# A nanobody against an Spt4/RpoE2 zinc finger protein

The target was an Spt4/RpoE2 zinc finger domain-containing protein from Gammaproteobacteria.

Target sequence: MSWSLRTESKPRARKAYECDACEWLINVGTDDLSDDELTLYEQAKNESFSIQPGQTYVKVEGIWDGEFTVFRARLEMHALCIKHNIYDC

Starting nanobody, numbered sequentially along the chain: QVQLVESGGGLVQAGGSLRLSCAASGYTSDNYIMGWFRQAPGKEREGVAAMFLGTGTTLYADSVKGRFTISRDKGKNTVYLQMDSLKPEDTATYYCAALDTDGSYGYYPQWGQGTQVTVSS

The two are predicted to dock like this:
């Protein structure tokens, strides 16, 4: 986790966005997820691992690794990544 | 979109001041983060100061807090970096950058050409 300067909000999506927590979880793998958590993962997968218009989502904005960056994630996928330390990998 | 033109760099003695300007064109909303990065020879580029144009929120690197101030002129679409109490370690090429935080104009930051700041002791 290498944010040097950042802020976080939970806006409502105006359009579809890629879910960055989903990308992290896909890359790390789902071996440690419970059956209920895998159901959430499959729901996100059914929506193309995207934040859908009208959904409230996590938005982190700031500086990552020497450039301006925006991180966007579905609320439930972000929570899974935090719970399972996915971002620490 | 957004096109950025920096100015205001130069040579200054330690303890002195400079004001950098970044004129932006091509943006139509306040859904941007704008600010300044710097890179010295042999070092990684680092964030210096940023402003979220929609809220006016500012962020500063710890190494410049209390010495540098980011501000904007809404009428001219210009962001400024006031640099006071300059030290030789502030010597770097300073880059203005901007990113559309809504995703309407892409998801990559736009960069200026850079302006040199040299602080002599």

All structures and binding effects described here came from computation rather than measurement.

## CDR3 and the target's strands

Trial 1 made two CDR3 mutations, p.Leu99His and p.Thr101Val, and predicted binding was greatly reduced. No reliable complex emerged. Leu99 had rested against target Phe68, Thr69 and Val70, while Thr101 had hydrogen-bonded to target Glu61 and, through its backbone, to Lys59 and Arg72. Histidine's polarity or valine's missing hydroxyl could have been responsible.

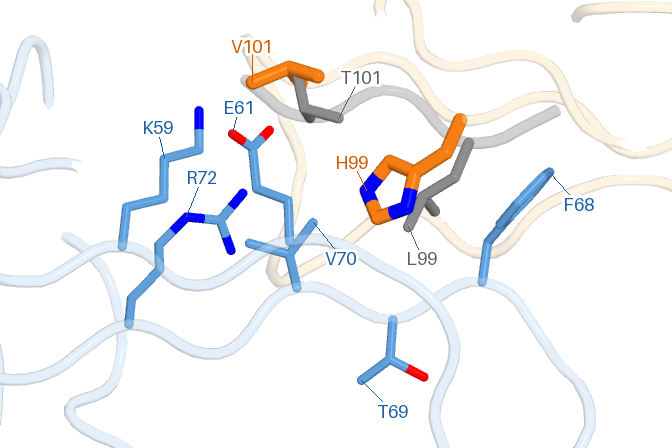
p.Leu99His and p.Thr101Val laid onto the earlier pose near target Glu61 and Phe68, with old side chains gray, new ones orange and target residues blue. Here and below, any dashes link polar atoms that lie close in one sampled model; the text counts only contacts that most of the models share.

Trial 2 combined p.Gly35Ile in CDR1, p.Phe52Leu in CDR2, and p.Leu99Ile and p.Asp100Thr in CDR3. This variant was expected to be a much weaker binder, and its position was uncertain. Gly35 and Leu99 had both bordered target Phe68, so branched replacements may have crowded that ring.

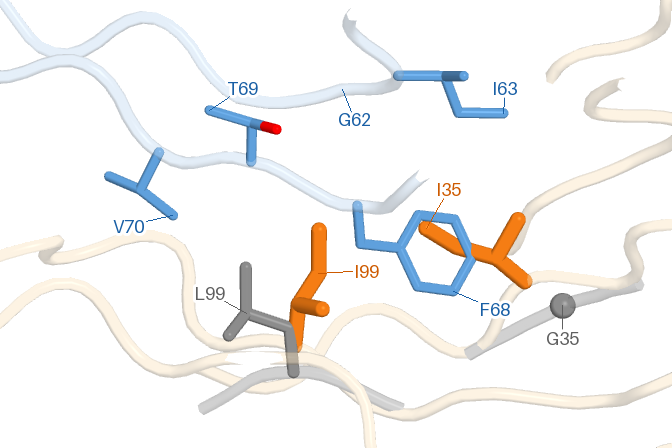
p.Leu99Ile and p.Gly35Ile overlaid on the earlier pose beside target Ile63, Phe68 and Val70.

With p.Thr57Glu in CDR2 and p.Gly106Pro, p.Tyr108Asn and p.Pro109Lys in CDR3, trial 3 left predicted binding essentially unchanged. Lys109 replaced proline's packing against target Glu67 with a salt bridge and hydrogen-bonded to the Phe68 backbone. Glu57 grazed target Thr7, and binder positions 106 and 108 still made no lasting contact. The starting design remained the running best.

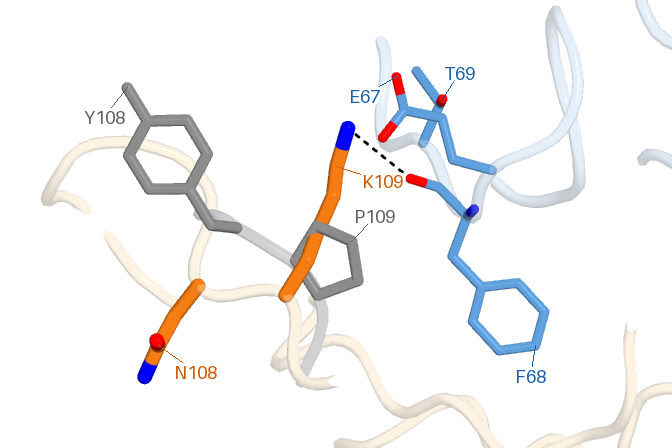
p.Pro109Lys and p.Tyr108Asn with target Glu67, Phe68 and Thr69.

## CDR2 beside target Thr7 and Glu61

Trial 4 introduced p.Phe52Lys alone, and predicted binding improved. Phenylalanine had lain against target Thr7 and Glu61. Lysine kept the Glu61 packing and added a salt bridge, which apparently outweighed its proximity to the target's positive Lys59. Binder Thr101 also gained a hydrogen bond to Lys59, and Pro109 settled against target Phe68. This became the running best.

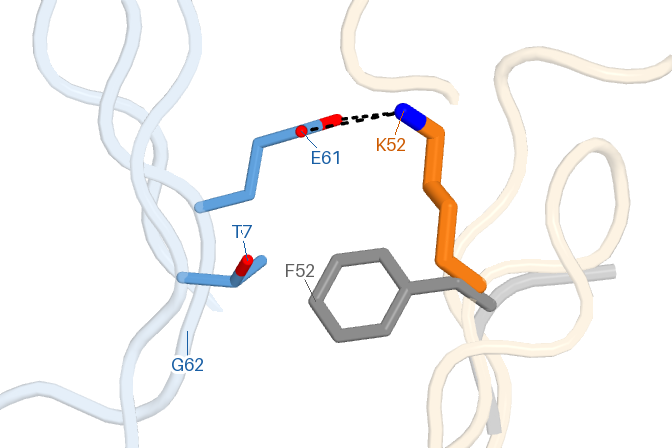
p.Phe52Lys with target Thr7, Glu61 and Gly62.

In trial 5, p.Thr57Ser gave what was expected to be a far weaker binder. Removing a methyl group cost only a glancing contact with target Thr7, too little to explain the drop.

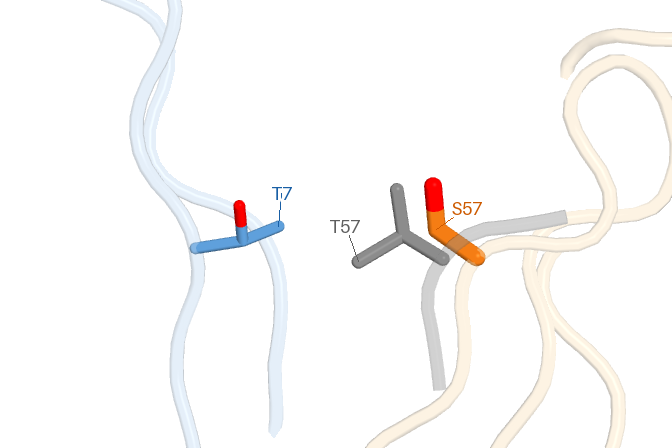
p.Thr57Ser beside target Thr7.

Trial 6 paired p.Thr57Ser with p.Leu59Gln, also in CDR2, and predicted binding was sharply reduced. Binder Leu59 had leaned on target Leu5 and Arg6, but the variant could not be placed reliably. Since Ser57 was already costly alone, glutamine's share was unclear.

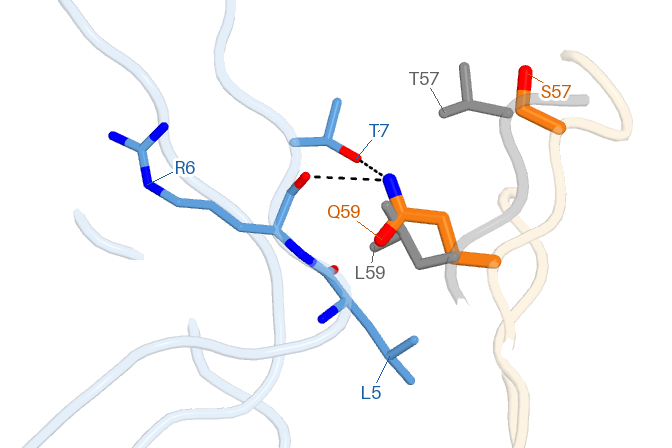
p.Leu59Gln and p.Thr57Ser near target Leu5, Arg6 and Thr7.

## Around target Arg72 and Phe68

Trial 7 tested p.Gly103Asn in CDR3, which reduced predicted binding. Glycine's backbone had hydrogen-bonded to target Arg72, whereas asparagine only brushed that residue. The loop may need glycine's conformational freedom to present its backbone there.

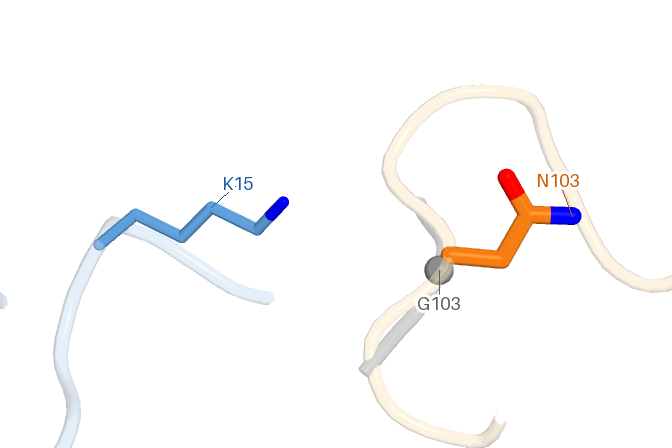
p.Gly103Asn with target Lys15.

Trial 8 brought together p.Ile33Arg in CDR1, p.Ala50Ser in CDR2, and p.Asp102Glu and p.Ser104Ala in CDR3. Predicted binding was greatly reduced. Positions 33 and 50 still touched target Phe68, and Arg33 added a salt bridge to Glu61. Glu102 kept aspartate's links to target Arg14 and Tyr17 and reached Lys59, but lost the backbone hydrogen bond to Lys15, which Ala104 no longer grazed. Meanwhile, binder Lys52 stopped packing against Glu61, and Thr101 lost hydrogen bonds to Lys59 and Glu61. The new charge pairs seem to have come at the expense of an existing network.

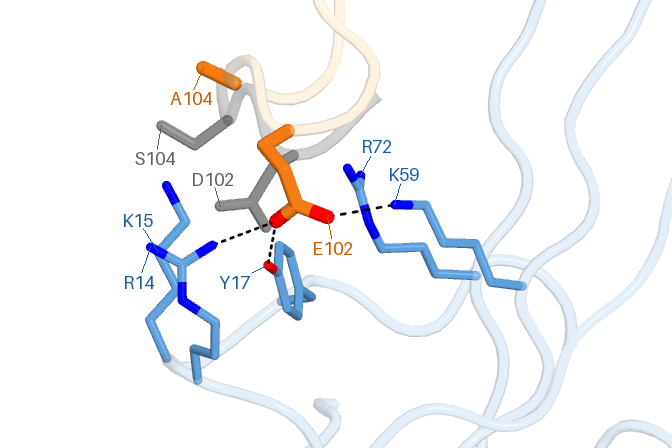
p.Asp102Glu and p.Ser104Ala among target Arg14, Lys15, Tyr17 and Lys59.

Trial 9 isolated the CDR2 mutation p.Leu59Gln, and the result was expected to be a much weaker binder. No dependable arrangement was found. In this background, glutamine apparently could not make up for leucine's nonpolar contact with target Leu5 and Arg6.

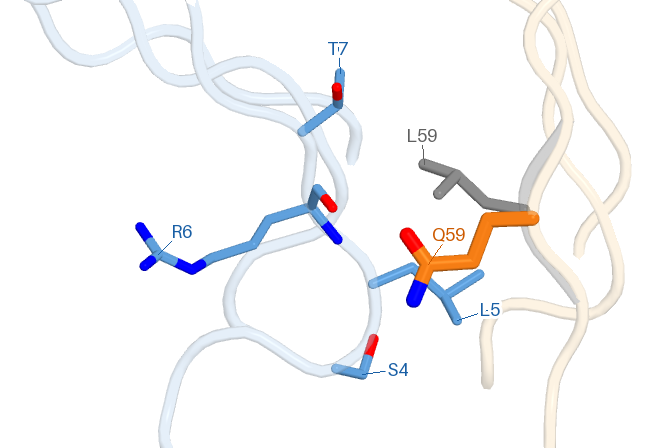
p.Leu59Gln superimposed on the earlier pose near target Leu5, Arg6 and Thr7.

For trial 10, p.Lys52Asn accompanied p.Ala97Leu, p.Ala98Leu and p.Leu99Ile in CDR3. Predicted binding was heavily reduced, with no convincing complex. Asparagine removed the charge that had paired with target Glu61, and the added bulk may have overfilled the space around target Phe68, which both alanines had touched.

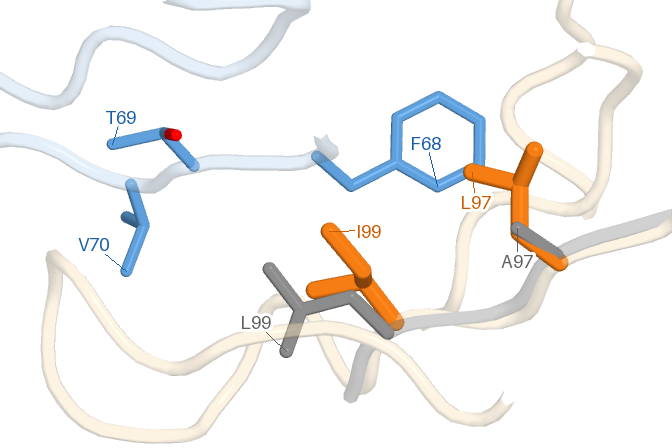
p.Leu99Ile and p.Ala97Leu laid onto the earlier pose beside target Phe68, Thr69 and Val70.

## Across the CDR loops

Trial 11 joined p.Leu59Gln to p.Tyr105His in CDR3, and predicted binding was greatly reduced. The variant's placement was uncertain. Tyr105 had made no consistent target contact, and Gln59 alone had caused a similar loss, so histidine's effect remained unknown.

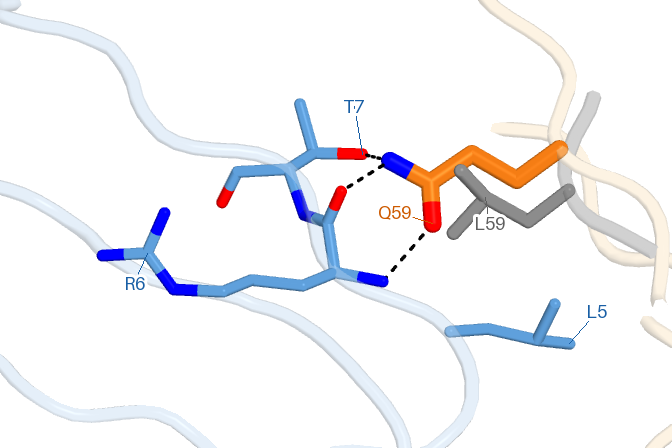
p.Leu59Gln with target Leu5, Arg6 and Thr7.

The trial 12 variant, carrying p.Ile33Gln, p.Asp102Trp, p.Gly103Trp and p.Pro109Tyr, was expected to be a far weaker binder. It had no trustworthy bound structure. Ile33 and Pro109 had contacted target Phe68, while Asp102 and Gly103 had bonded to target Arg14, Lys15, Tyr17 and Arg72. Adjacent tryptophans plausibly fitted that polar patch poorly.

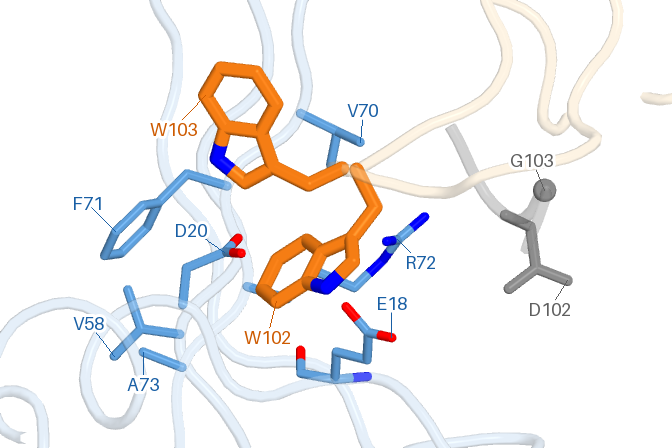
p.Asp102Trp and p.Gly103Trp overlaid on the earlier pose near target Glu18, Asp20 and Arg72.

Predicted binding was also much reduced by p.Thr101Leu and p.Pro109Ala in trial 13, leaving the complex unresolved. Like valine earlier, leucine lacked the hydroxyl that could bond to target Glu61, although alanine's replacement of the proline against Phe68 may have contributed.

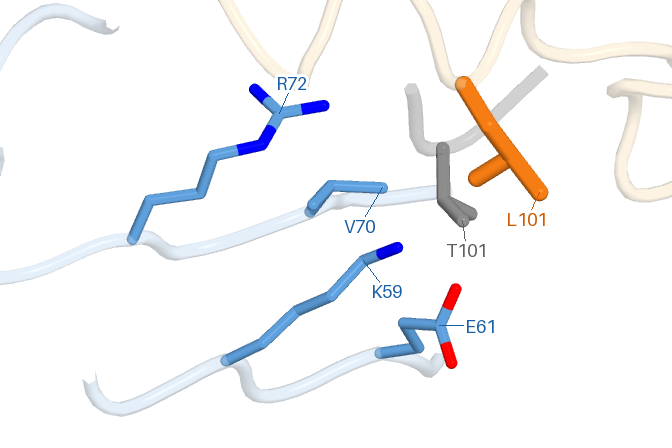
p.Thr101Leu among target Lys59, Glu61, Val70 and Arg72.

Trial 14 made p.Asp102Arg and p.Ser104Thr in CDR3, giving what was expected to be a much weaker binder. No clear binding geometry emerged. Ser104 had only skimmed target Lys15, so the likelier cause was reversing the charge that had paired with target Arg14.

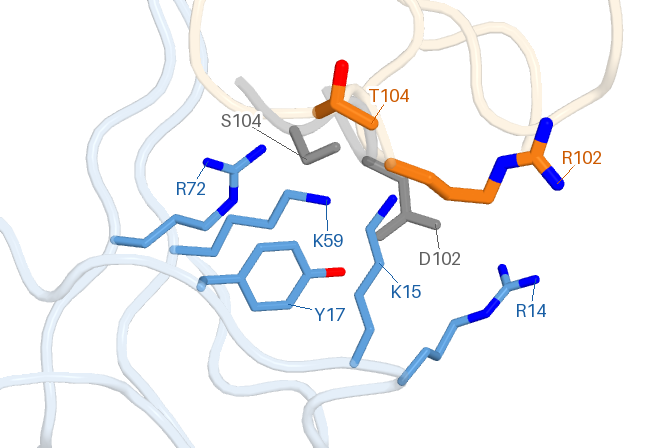
p.Asp102Arg and p.Ser104Thr superimposed on the earlier pose near target Arg14, Lys15 and Tyr17.

In trial 15, p.Gly35Asp and p.Leu99Tyr strongly reduced predicted binding. The variant could not be positioned with confidence. Both original residues had bordered target Phe68, where a buried charge or a larger ring would probably be hard to accommodate.

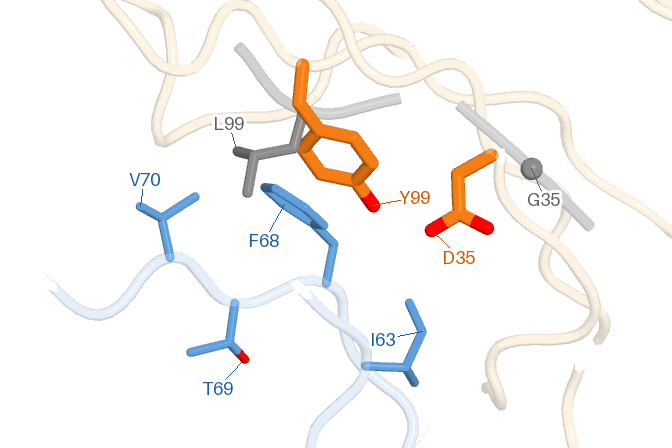
p.Leu99Tyr and p.Gly35Asp beside target Ile63, Phe68 and Val70.

## The rim of the interface

Trial 16 combined p.Asn31Asp in CDR1 with p.Lys52Ile in CDR2, and was expected to yield a stronger binder. Asn31 had only grazed target Arg14 and Glu61, whereas aspartate formed a salt bridge with Arg14. Ile52 gave up the Glu61 salt bridge but packed against target Thr7 and Glu61, with no positive charge beside Lys59.

Elsewhere, binder Ile33 met Glu61, Thr57 closed onto Thr7, and Asp102 gained a salt bridge to target Lys15, while Thr101 lost its Glu61 contacts and a hydrogen bond to Lys59. Neither mutation was tested alone, and the pair entered the running best together.

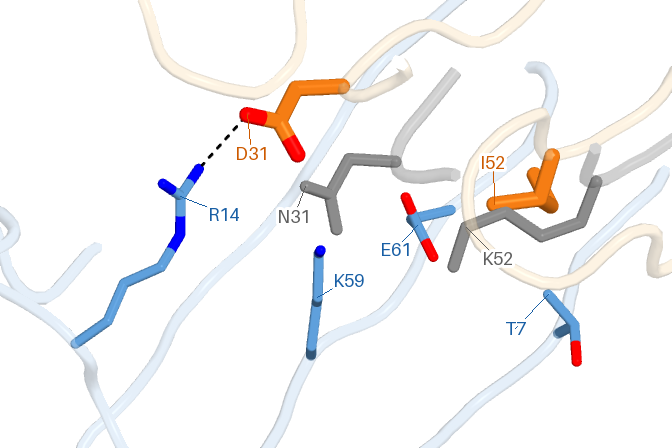
p.Lys52Ile and p.Asn31Asp with target Thr7, Arg14, Lys59 and Glu61.

Trial 17 applied p.Ile52Leu and p.Leu59Gln in CDR2 with p.Ser104Pro and p.Tyr105His in CDR3, and predicted binding improved. Leu52 preserved the packing against target Thr7 and Glu61. Gln59 still touched target Leu5 and added hydrogen bonds to Thr7 and the Arg6 backbone. Unlike tyrosine, His105 engaged the target, packing against Glu18 and hydrogen-bonding to the acidic Glu18, Asp20 and Glu23. Position 104 still had no lasting contact. Binder Thr101 regained its Glu61 contacts, though Thr57 and Phe37 lost their packing against target Thr7 and Gly66, respectively.

All four mutations were kept. Gln59 and His105 had fared badly together in trial 11, so their value apparently depended on the residues at binder positions 31, 52 or 104.

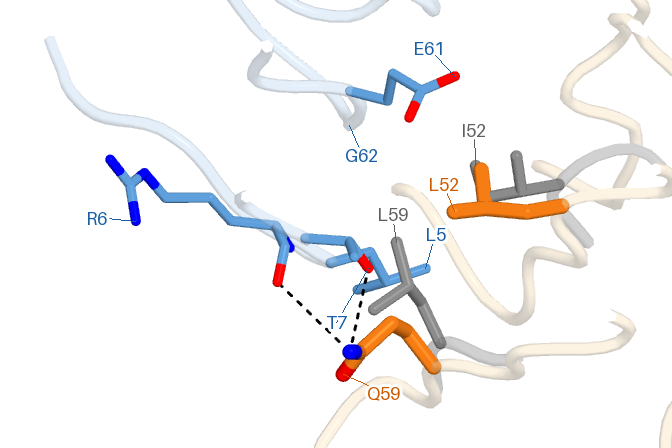
p.Leu59Gln and p.Ile52Leu with target Leu5, Arg6, Thr7 and Glu61.

## The whole interface

The trial 17 design was the overall best, carrying p.Asn31Asp, p.Phe52Leu, p.Leu59Gln, p.Ser104Pro and p.Tyr105His relative to the start. Its interface was confidently modelled, and it was expected to be a far stronger binder than the starting nanobody.

Final sequence: QVQLVESGGGLVQAGGSLRLSCAASGYTSDDYIMGWFRQAPGKEREGVAAMLLGTGTTQYADSVKGRFTISRDKGKNTVYLQMDSLKPEDTATYYCAALDTDGPHGYYPQWGQGTQVTVSS

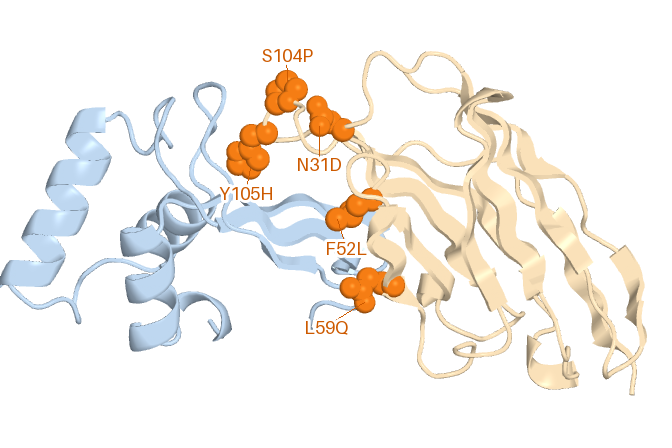
The final complex, with the target pale blue, the binder pale orange and side chains differing from the start as orange spheres.

The predictions favored a snug nonpolar cradle for target Phe68, built from binder Ile33, Phe37, Ala50, Ala97 and Leu99, with position 35 left as glycine. Framework Arg45 and Trp111, along with Pro109, held the adjoining target Gly66 and Glu67.

On the polar side, they favored acidic Asp31 and Asp102 facing the target's Arg14 and Lys15, Thr101's hydroxyl at Glu61, and Gly103's backbone at Arg72. Aliphatic residues at binder position 52 suited target Thr7 and Glu61 in the later designs, and lysine also outperformed the original phenylalanine. Hydrogen-bonding Gln59 and His105 were favored only in the final combination.

The predictions argued against serine at binder position 57 and asparagine at 103. Less conclusively, because the mutations came in groups, they disfavored added bulk or charge around target Phe68, a purely nonpolar side chain at binder position 101, and a bulky or positive one at 102.